Mutational analysis of a nanobody against a SPOR domain-containing protein

The target was a SPOR domain-containing protein from unclassified Flavobacteriaceae, with the sequence: MMYFKSFCLGILLMFANALHAQDSALIVKTPQNLDDVLERKLSLDKKRLAKNQYTIQIFSGNYEAAKVYLDSFSRAFPSRYAKLSFETPNYKIRVGKFATRLEGIQTLDTLRVKFLEAFLLKP

The starting nanobody, numbered sequentially along its chain, was: QVQLVESGGGLVQAGGSLRLSCAASGRTSRLKSMGWFRRAPGKEREFVATILFIYDATFYTDSVKGRFTISRDHAKNTVSLQMNSLRPEDTAVYYCAATPSMNVARSADEYDYWGQGTRVTVSA

Modelled complex:
């Protein structure tokens, strides 16, 4: 009686990386270790994006006026994105995210050509 | 201070037309919209039309849609109301109003500045 012992199935499971949940446009195709690359770069990038960011507000008011302002923005600045938010009792329209006030000033000056009352804030 | 002066009121037969004009003067740079209200005898002031300065977006009360047109002269801070297909129920004193609010404002309480009014009479 000969019994063949089969082995070597445990090796194939080690490359399951959850890289699909990245916040950036990064498309990671490698199943590699996340310790150094993700922790250093993604943590810093997420902190800068999520905390202590400046933005520019161009509108505060009711929804009907917000729709007009958003349409006006899209026509004047077709390559830029504006975010509509509700902060009781007003709708707000905000443009851009900046790590510092200085980085936002150039954009603010550009937006003020159309939206004179635009201002920088830290939400 | 903002001052508003209406003109163009008068007497017209039903089916006729009138054009009202409102000139704004003084510290007008912060104004965001101008509009028209009307008061018929024995009634409260009611909203007619407004124009937002950011895009010249226009808003009307339902009873005047398709008959009245609000427009703005960008250079002069002058707003006009073209009133076509007039009816006897359009008879009222018409008031120009202005506000620094960014809202689409349909309540008189939302307007900071008012003209003295111009009388429109539409005879049958």
């Amino acid at each position: 009686m000969m019994y063949f012992k089969s082995f070597c199935l445990g090796i194939l499971l080690m490359f399951a990386n959850a890289l699909h949940a990245q916040d950036s446009a990064l498309i990671v195709k490698t199943p590699q270790n996340l310790d150094d690359v993700l922790e250093r770069k993604l943590s810093l990038d997420k902190k800068r994006l999520a905390k202590n960011q400046y933005t520019i507000q161009i509108f505060s008011g009711n929804y009907e006026a917000a729709k007009v302002y958003l349409d006006s923005f899209s026509r004047a600045f077709p390559s830029r994105y504006a975010k509509l938010s509700f902060e009781t009792p007003n709708y707000k329209i905000r443009v851009g995210k900046f790590a510092t006030r200085l980085e936002g000033i150039q954009t603010l000056d550009t937006l003020r050509v159309k939206f004179l009352e635009a201002f920088l804030l830290k939400p | 201070q903002v001052q508003l002066v209406e003109s163009g009121g008068g007497l017209v037969q039903a089916g006729g037309s009138l054009r009202l004009s409102c000139a704004a003067s003084g510290r007008t740079s912060r104004l965001k919209s101008m509009g028209w209200f009307r008061r018929a005898p024995g009634k409260e002031r009611e909203f007619v039309a407004t124009i937002l300065f950011i895009y010249d977006a226009t808003f009307y009360t339902d009873s005047v849609k398709g008959r009245f047109t609000i427009s703005r002269d960008h250079a002069k801070n002058t707003v006009s109301l073209q009133m076509n297909s007039l009816r006897p129920e359009d008879t009222a004193v018409y008031y120009c109003a202005a506000t620094p609010s960014m809202n689409v404002a349909r309540s008189a309480d939302e307007y900071d500045y008012w003209g003295q009014g111009t009388r429109v009479t539409v005879s049958a």

All structures and effects on binding described here came from computation, not from experiment.

In the first round, Ile54→Val + Tyr55→Phe was predicted to make the nanobody a looser partner. In the original CDR2, Ile54 lay against target Tyr69 and Phe115 and made a backbone hydrogen bond to target Lys114, while Tyr55 touched target Val68 and Ser72 and hydrogen-bonded to target Arg75. The variant could not be placed reliably, so the cause remained unclear, and the starting design stayed the incumbent.

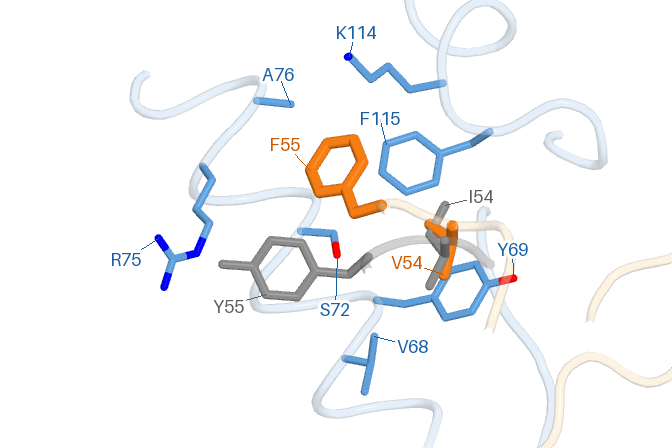
Ile54→Val + Tyr55→Phe is shown with old side chains in gray, new ones in orange and target residues, including Tyr69, Arg75 and Phe115, in blue. In every panel, a dashed line is a polar contact in that particular model; a bond that most other predictions lack is treated as absent in the text.

Predicted engagement of the target by the Pro100→Lys variant intensified, and it became the incumbent. Neither residue at this CDR3 position made a lasting contact with the target, so any benefit was presumably indirect, perhaps through freeing the loop from the rigid proline.

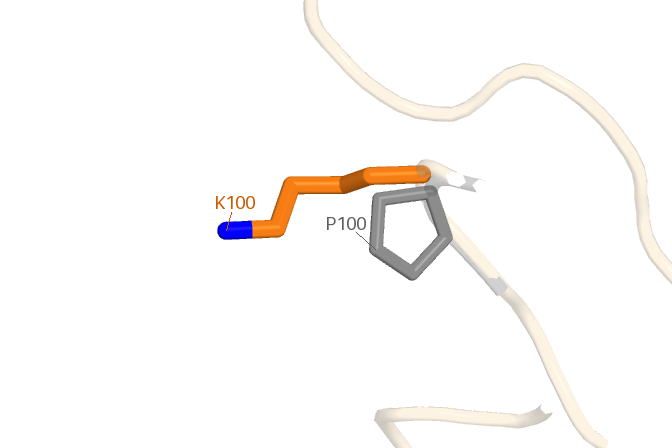
Pro100→Lys is shown with no target residue close enough to draw.

Relative to the incumbent, Leu52→Asp + Tyr55→Val weakened the modelled association. Binder Leu52 had rested on target Ala65 and Val68, whereas aspartate hydrogen-bonded to target Tyr69. Valine met target Tyr69 and Ser72 but gave up the tyrosine's bond to target Arg75. Either the new charge beside a nonpolar surface or the missing ring could have been responsible.

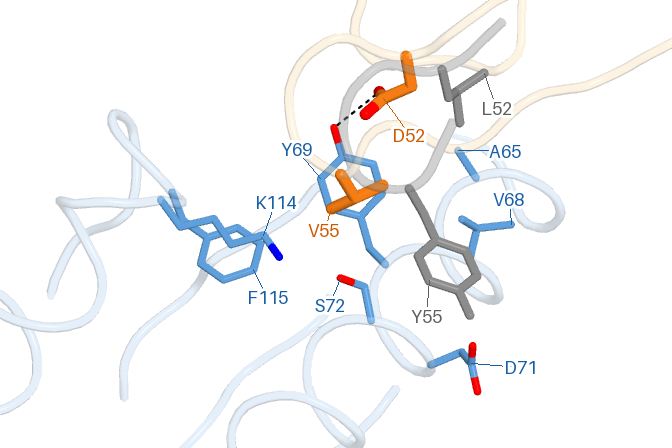
Leu52→Asp + Tyr55→Val is shown beside target Ala65, Val68, Tyr69 and Ser72.

Once Tyr55→Phe + Ala57→Pro was introduced, the computed interaction strengthened, and both mutations were carried forward. Phe55 left target Arg75 for a largely hydrophobic patch formed by target Ser72, Phe73, Ala76, Phe77, Lys114 and Phe115, while proline kept alanine's contact with target Val68. The pose also shifted. Binder Leu52 moved from target Ala65 and Val68 to Tyr69, binder Met102 gained a backbone hydrogen bond to that tyrosine and contact with target Phe115, and binder Val104 lost its backbone bond to target Asn62. A ring without a hydroxyl is easier to bury, and proline may have steadied the loop, but their contributions were not separated.

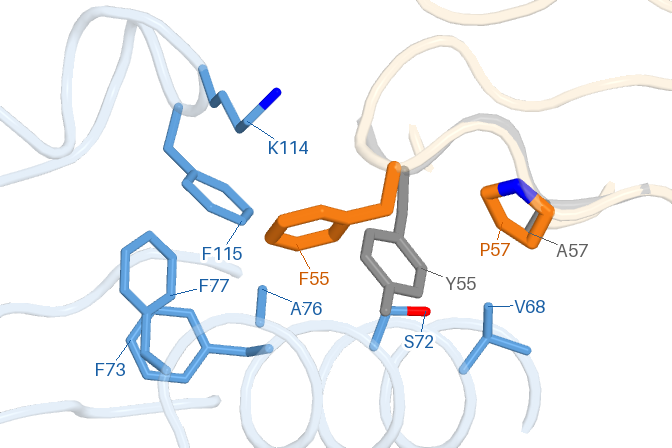
Tyr55→Phe + Ala57→Pro is shown near target Val68, Phe73, Phe77 and Phe115, with the old binder laid onto the new pose.

On evaluation, Pro57→Leu appeared to hurt predicted binding. Leucine still touched target Val68, and binder Arg30 even gained a salt bridge with target Glu117. The contacts therefore did not explain the loss, which suggested that proline mattered for its backbone constraint.

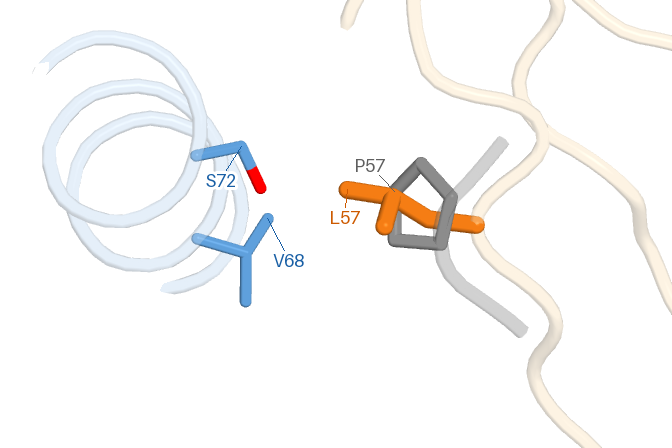
Pro57→Leu is shown beside target Val68 and Ser72.

With Ile54→Val engineered in, the nanobody was expected to be an essentially unchanged partner, and the incumbent stood. Both side chains lay against target Tyr69, Lys114 and Phe115, so isoleucine's extra carbon seemed dispensable.

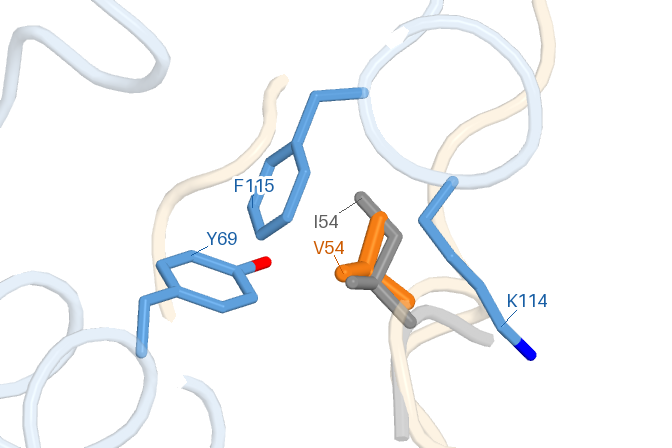
Ile54→Val is shown against target Tyr69, Lys114 and Phe115.

Modelled engagement by the Ser107→Arg variant persisted at about the same level, and the mutation was not kept. Neither side chain held a stable contact with the target, so the added charge apparently found no partner.

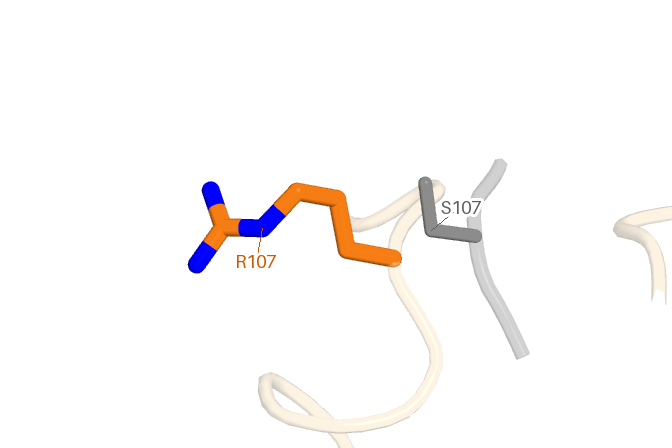
Ser107→Arg is shown without target residues, none being near enough.

Compared with the incumbent, Leu52→Phe + Asn103→Gln greatly weakened the predicted association. Phenylalanine retained leucine's contact with target Tyr69. Binder Asn103 had lain against target Asn62 and bonded to its backbone; the longer glutamine reached target Phe59 and Gly61 and bonded to the backbones of target Ser60 and Asn62. These broader contacts did not account for the decline, although either larger side chain might have strained the fit.

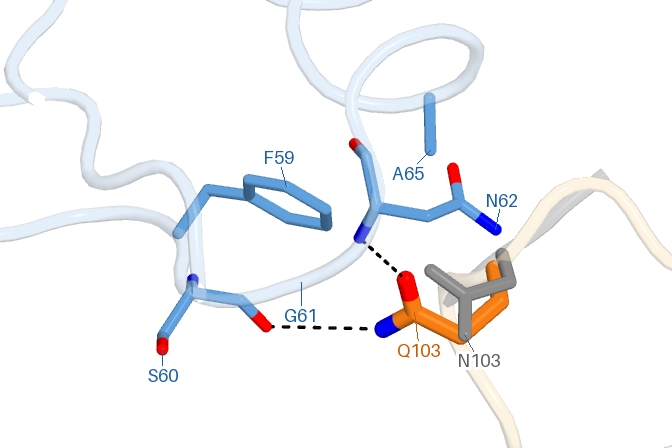
Asn103→Gln is shown near target Phe59, Ser60, Gly61 and Asn62.

After Phe55→Ile + Arg106→Ala was introduced, the computed interaction weakened sharply, and no dependable pose emerged. The pair removed both the ring that occupied the patch around target Phe73 and Phe115 and the salt bridge from binder Arg106 to target Glu64. Either loss could plausibly have unseated the nanobody.

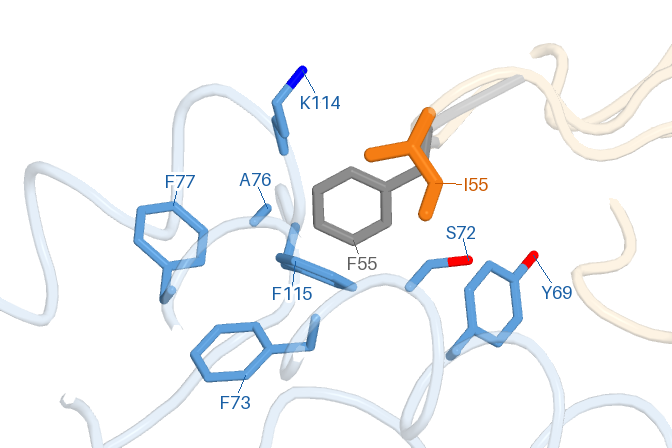
Phe55→Ile is shown near target Phe73, Phe77 and Phe115, with the variant laid onto the earlier design's pose.

Assessment of Leu52→Phe + Asn103→Thr indicated severe harm to predicted binding. The original residues had met target Tyr69 and Asn62, respectively, but the variant's placement was uncertain. Leu52→Phe had now featured in two large losses, which made it suspect, although each time binder Asn103 had also been replaced.

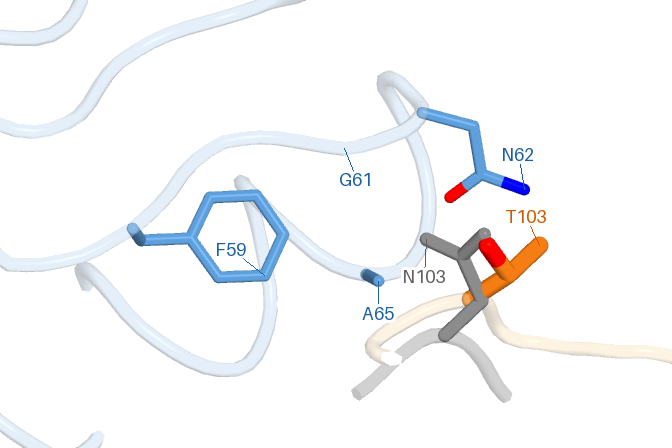
Asn103→Thr is shown near target Phe59, Gly61, Asn62 and Ala65.

Engineering in Ile54→Asp was predicted to give a far looser partner. Isoleucine had nestled against target Tyr69, Lys114 and Phe115, whereas the aspartate variant found no convincing pose. Since valine had been tolerated, the likely cost was stripping water from a carboxylate between aromatic rings, which the nearby lysine apparently could not offset.

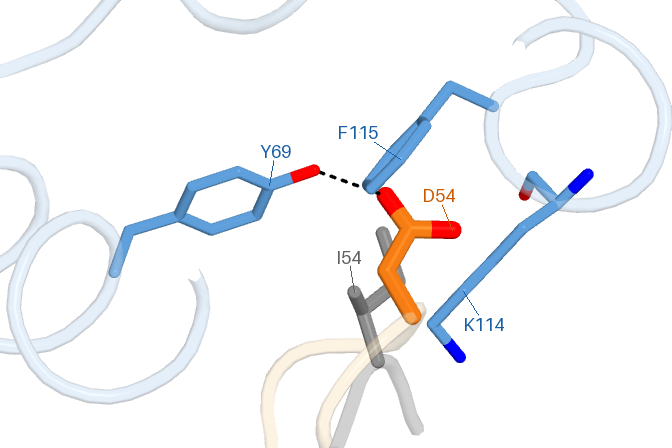
Ile54→Asp is shown with target Tyr69, Lys114 and Phe115.

Computed engagement by the Lys32→Gln + Ile54→Val variant intensified, making it the new incumbent. In CDR1, Lys32 had by then no persistent contact, and glutamine only grazed target Leu116. Valine preserved the packing on target Tyr69, Lys114 and Phe115. Because Ile54→Val alone had been neutral in the same background, the gain pointed to Lys32→Gln, by itself or together with valine, though so faint a contact hardly explained it.

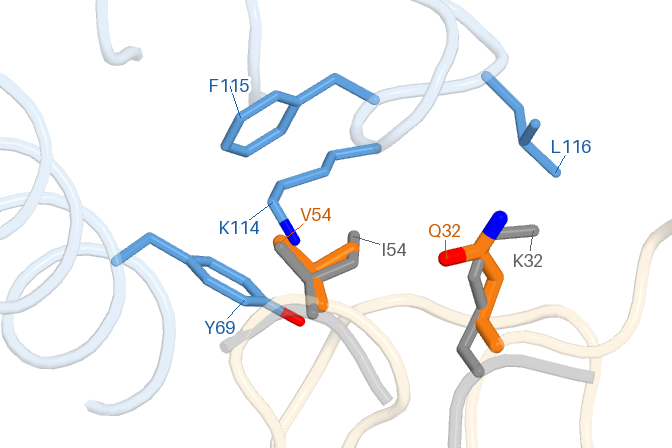
Lys32→Gln + Ile54→Val is shown beside target Tyr69, Lys114, Phe115 and Leu116.

Relative to this incumbent, Arg30→Ile + Phe59→His markedly weakened the modelled association. Isoleucine lost arginine's marginal contact with target Leu116. The binder's Phe59 had rested on target Val68, whereas histidine merely brushed that valine and target Glu64. Poorer coverage of the valine by a smaller, more polar ring was a plausible cause, but was not tested alone.

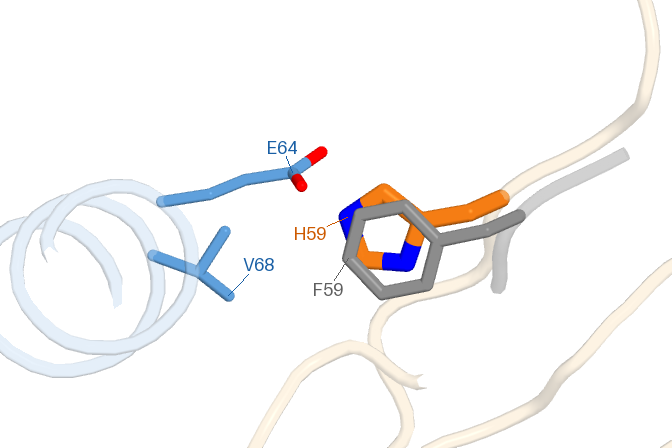
Binder Phe59→His is shown near target Glu64 and Val68.

Once Pro57→Asn + Phe59→Tyr was introduced, the predicted interaction became much weaker. Asparagine still met target Val68, but tyrosine only skimmed target Glu64 and Val68. Binder Met102 gained contact with target Glu117 yet lost its backbone bond to target Tyr69, while binder Leu52 and Phe55 parted from target Tyr69 and Phe73, respectively. The disturbance thus seemed to spread well beyond the mutated sites.

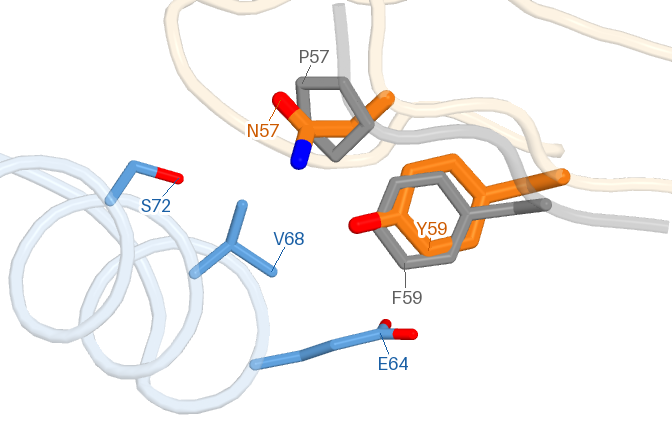
Pro57→Asn + Phe59→Tyr is shown beside target Glu64, Val68 and Ser72.

When examined, Val104→Arg appeared to hurt computed binding badly. Both residues lay against target Glu64 and Ala65, and arginine formed no salt bridge with the glutamate. The unchanged contacts left the loss unexplained, but a long, charged side chain may have been ill suited to a site so close to the target helix.

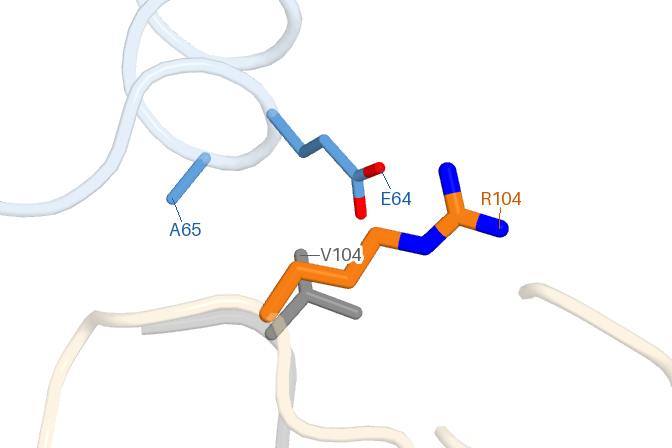
Val104→Arg is shown against target Glu64 and Ala65.

With Gln32→Tyr + Val104→Trp in place, the target was expected to find the nanobody a much looser partner. Tyrosine turned a glancing contact with target Leu116 into firm packing and a hydrogen bond to its backbone. Tryptophan, however, traded valine's seat on target Glu64 and Ala65 for faint contacts with these and target Asn62 and Val68. Binder Phe55 also exchanged target Phe73 for Phe77, and binder Asn103 reached target Gly61. Given the preceding round, excess bulk at position 104 was the likelier cause.

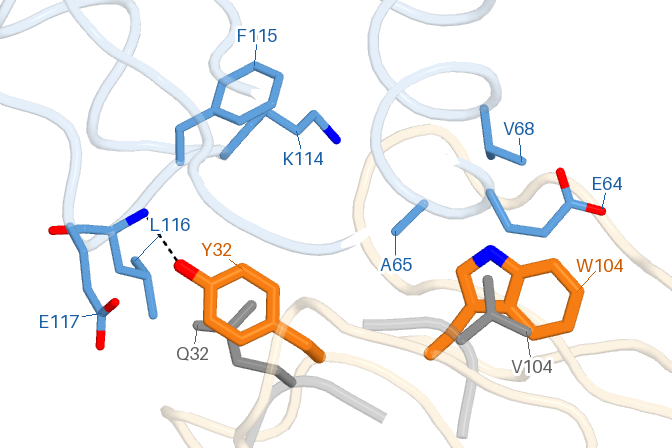
Gln32→Tyr + Val104→Trp is shown near target Glu64, Ala65, Val68 and Leu116.

Predicted engagement by the Phe55→His + Arg106→Thr variant waned steeply. Histidine hydrogen-bonded to target Ser72 but abandoned the rest of phenylalanine's patch, and threonine did not replace the salt bridge to target Glu64. Binder Leu52 lost target Tyr69, and binder Met102 lost its bond to that residue and its contact with target Phe115. New links from binder Gln32 to target Tyr69 and from Met102 to target Glu117 evidently did not compensate.

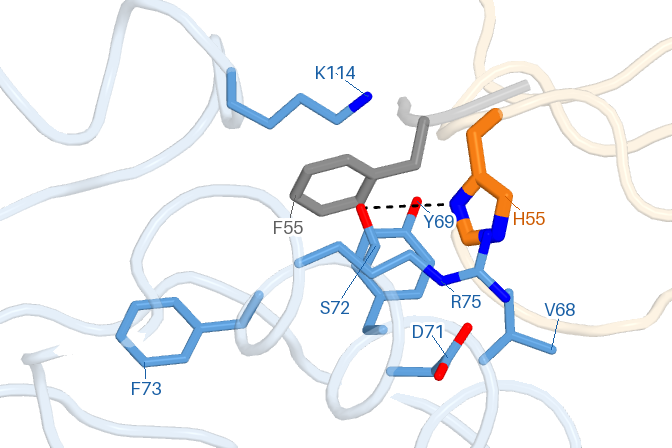
Phe55→His is shown with target Tyr69, Ser72, Phe73 and Arg75.

Against the incumbent, Pro57→Asp greatly weakened the computed association. Aspartate kept the contact with target Val68 and added a hydrogen bond to target Ser72. However, binder Leu52 again left target Tyr69, and binder Met102 lost both its bond to that tyrosine and its packing on target Phe115. As every variant replacing Pro57 had fared worse, proline probably held CDR2 in a shape that supported the wider interface.

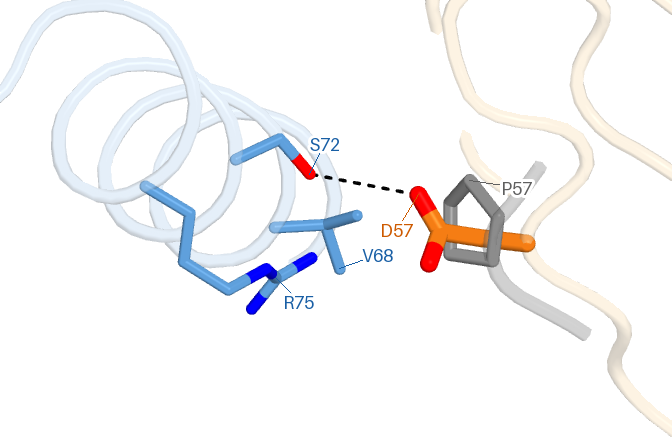
Pro57→Asp is shown beside target Val68, Ser72 and Arg75.

The best design overall carried Lys32→Gln + Ile54→Val + Tyr55→Phe + Ala57→Pro + Pro100→Lys. It was predicted to bind far better than the starting nanobody, although its interface was modelled with only moderate confidence. Its sequence was: QVQLVESGGGLVQAGGSLRLSCAASGRTSRLQSMGWFRRAPGKEREFVATILFVFDPTFYTDSVKGRFTISRDHAKNTVSLQMNSLRPEDTAVYYCAATKSMNVARSADEYDYWGQGTRVTVSA

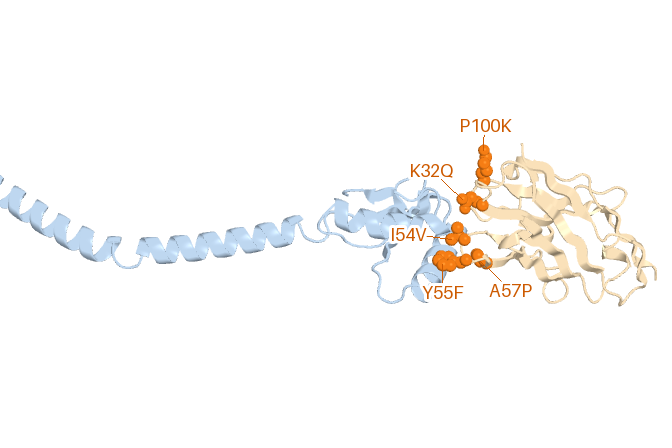
The final complex is shown with the target in pale blue, the binder in pale orange and side chains that differ from the start as orange spheres.

Taken together, the predictions favored a hydrophobic CDR2: phenylalanine at 55 in the patch around target Phe73 and Phe115, valine or isoleucine at 54 against target Tyr69 and Phe115, leucine at 52 on the same tyrosine, and proline at 57 with phenylalanine at 59 over target Val68. In CDR3, the preferred design kept Met102, which was never varied, against target Phe59, Tyr69 and Phe115, Asn103 bonded to target Asn62, a compact Val104 on target Glu64 and Ala65, and Arg106 paired with that glutamate. Binder Gln32 and Lys100 were favored despite making little or no contact. Single mutations argued against aspartate at 54, leucine or aspartate at 57 and arginine at 104. Paired mutations cautioned, less decisively, against polar rings at 55 and 59 and against replacing binder Leu52, Asn103 or Arg106. New hydrogen bonds brought no net predicted benefit in variants that gave up hydrophobic packing.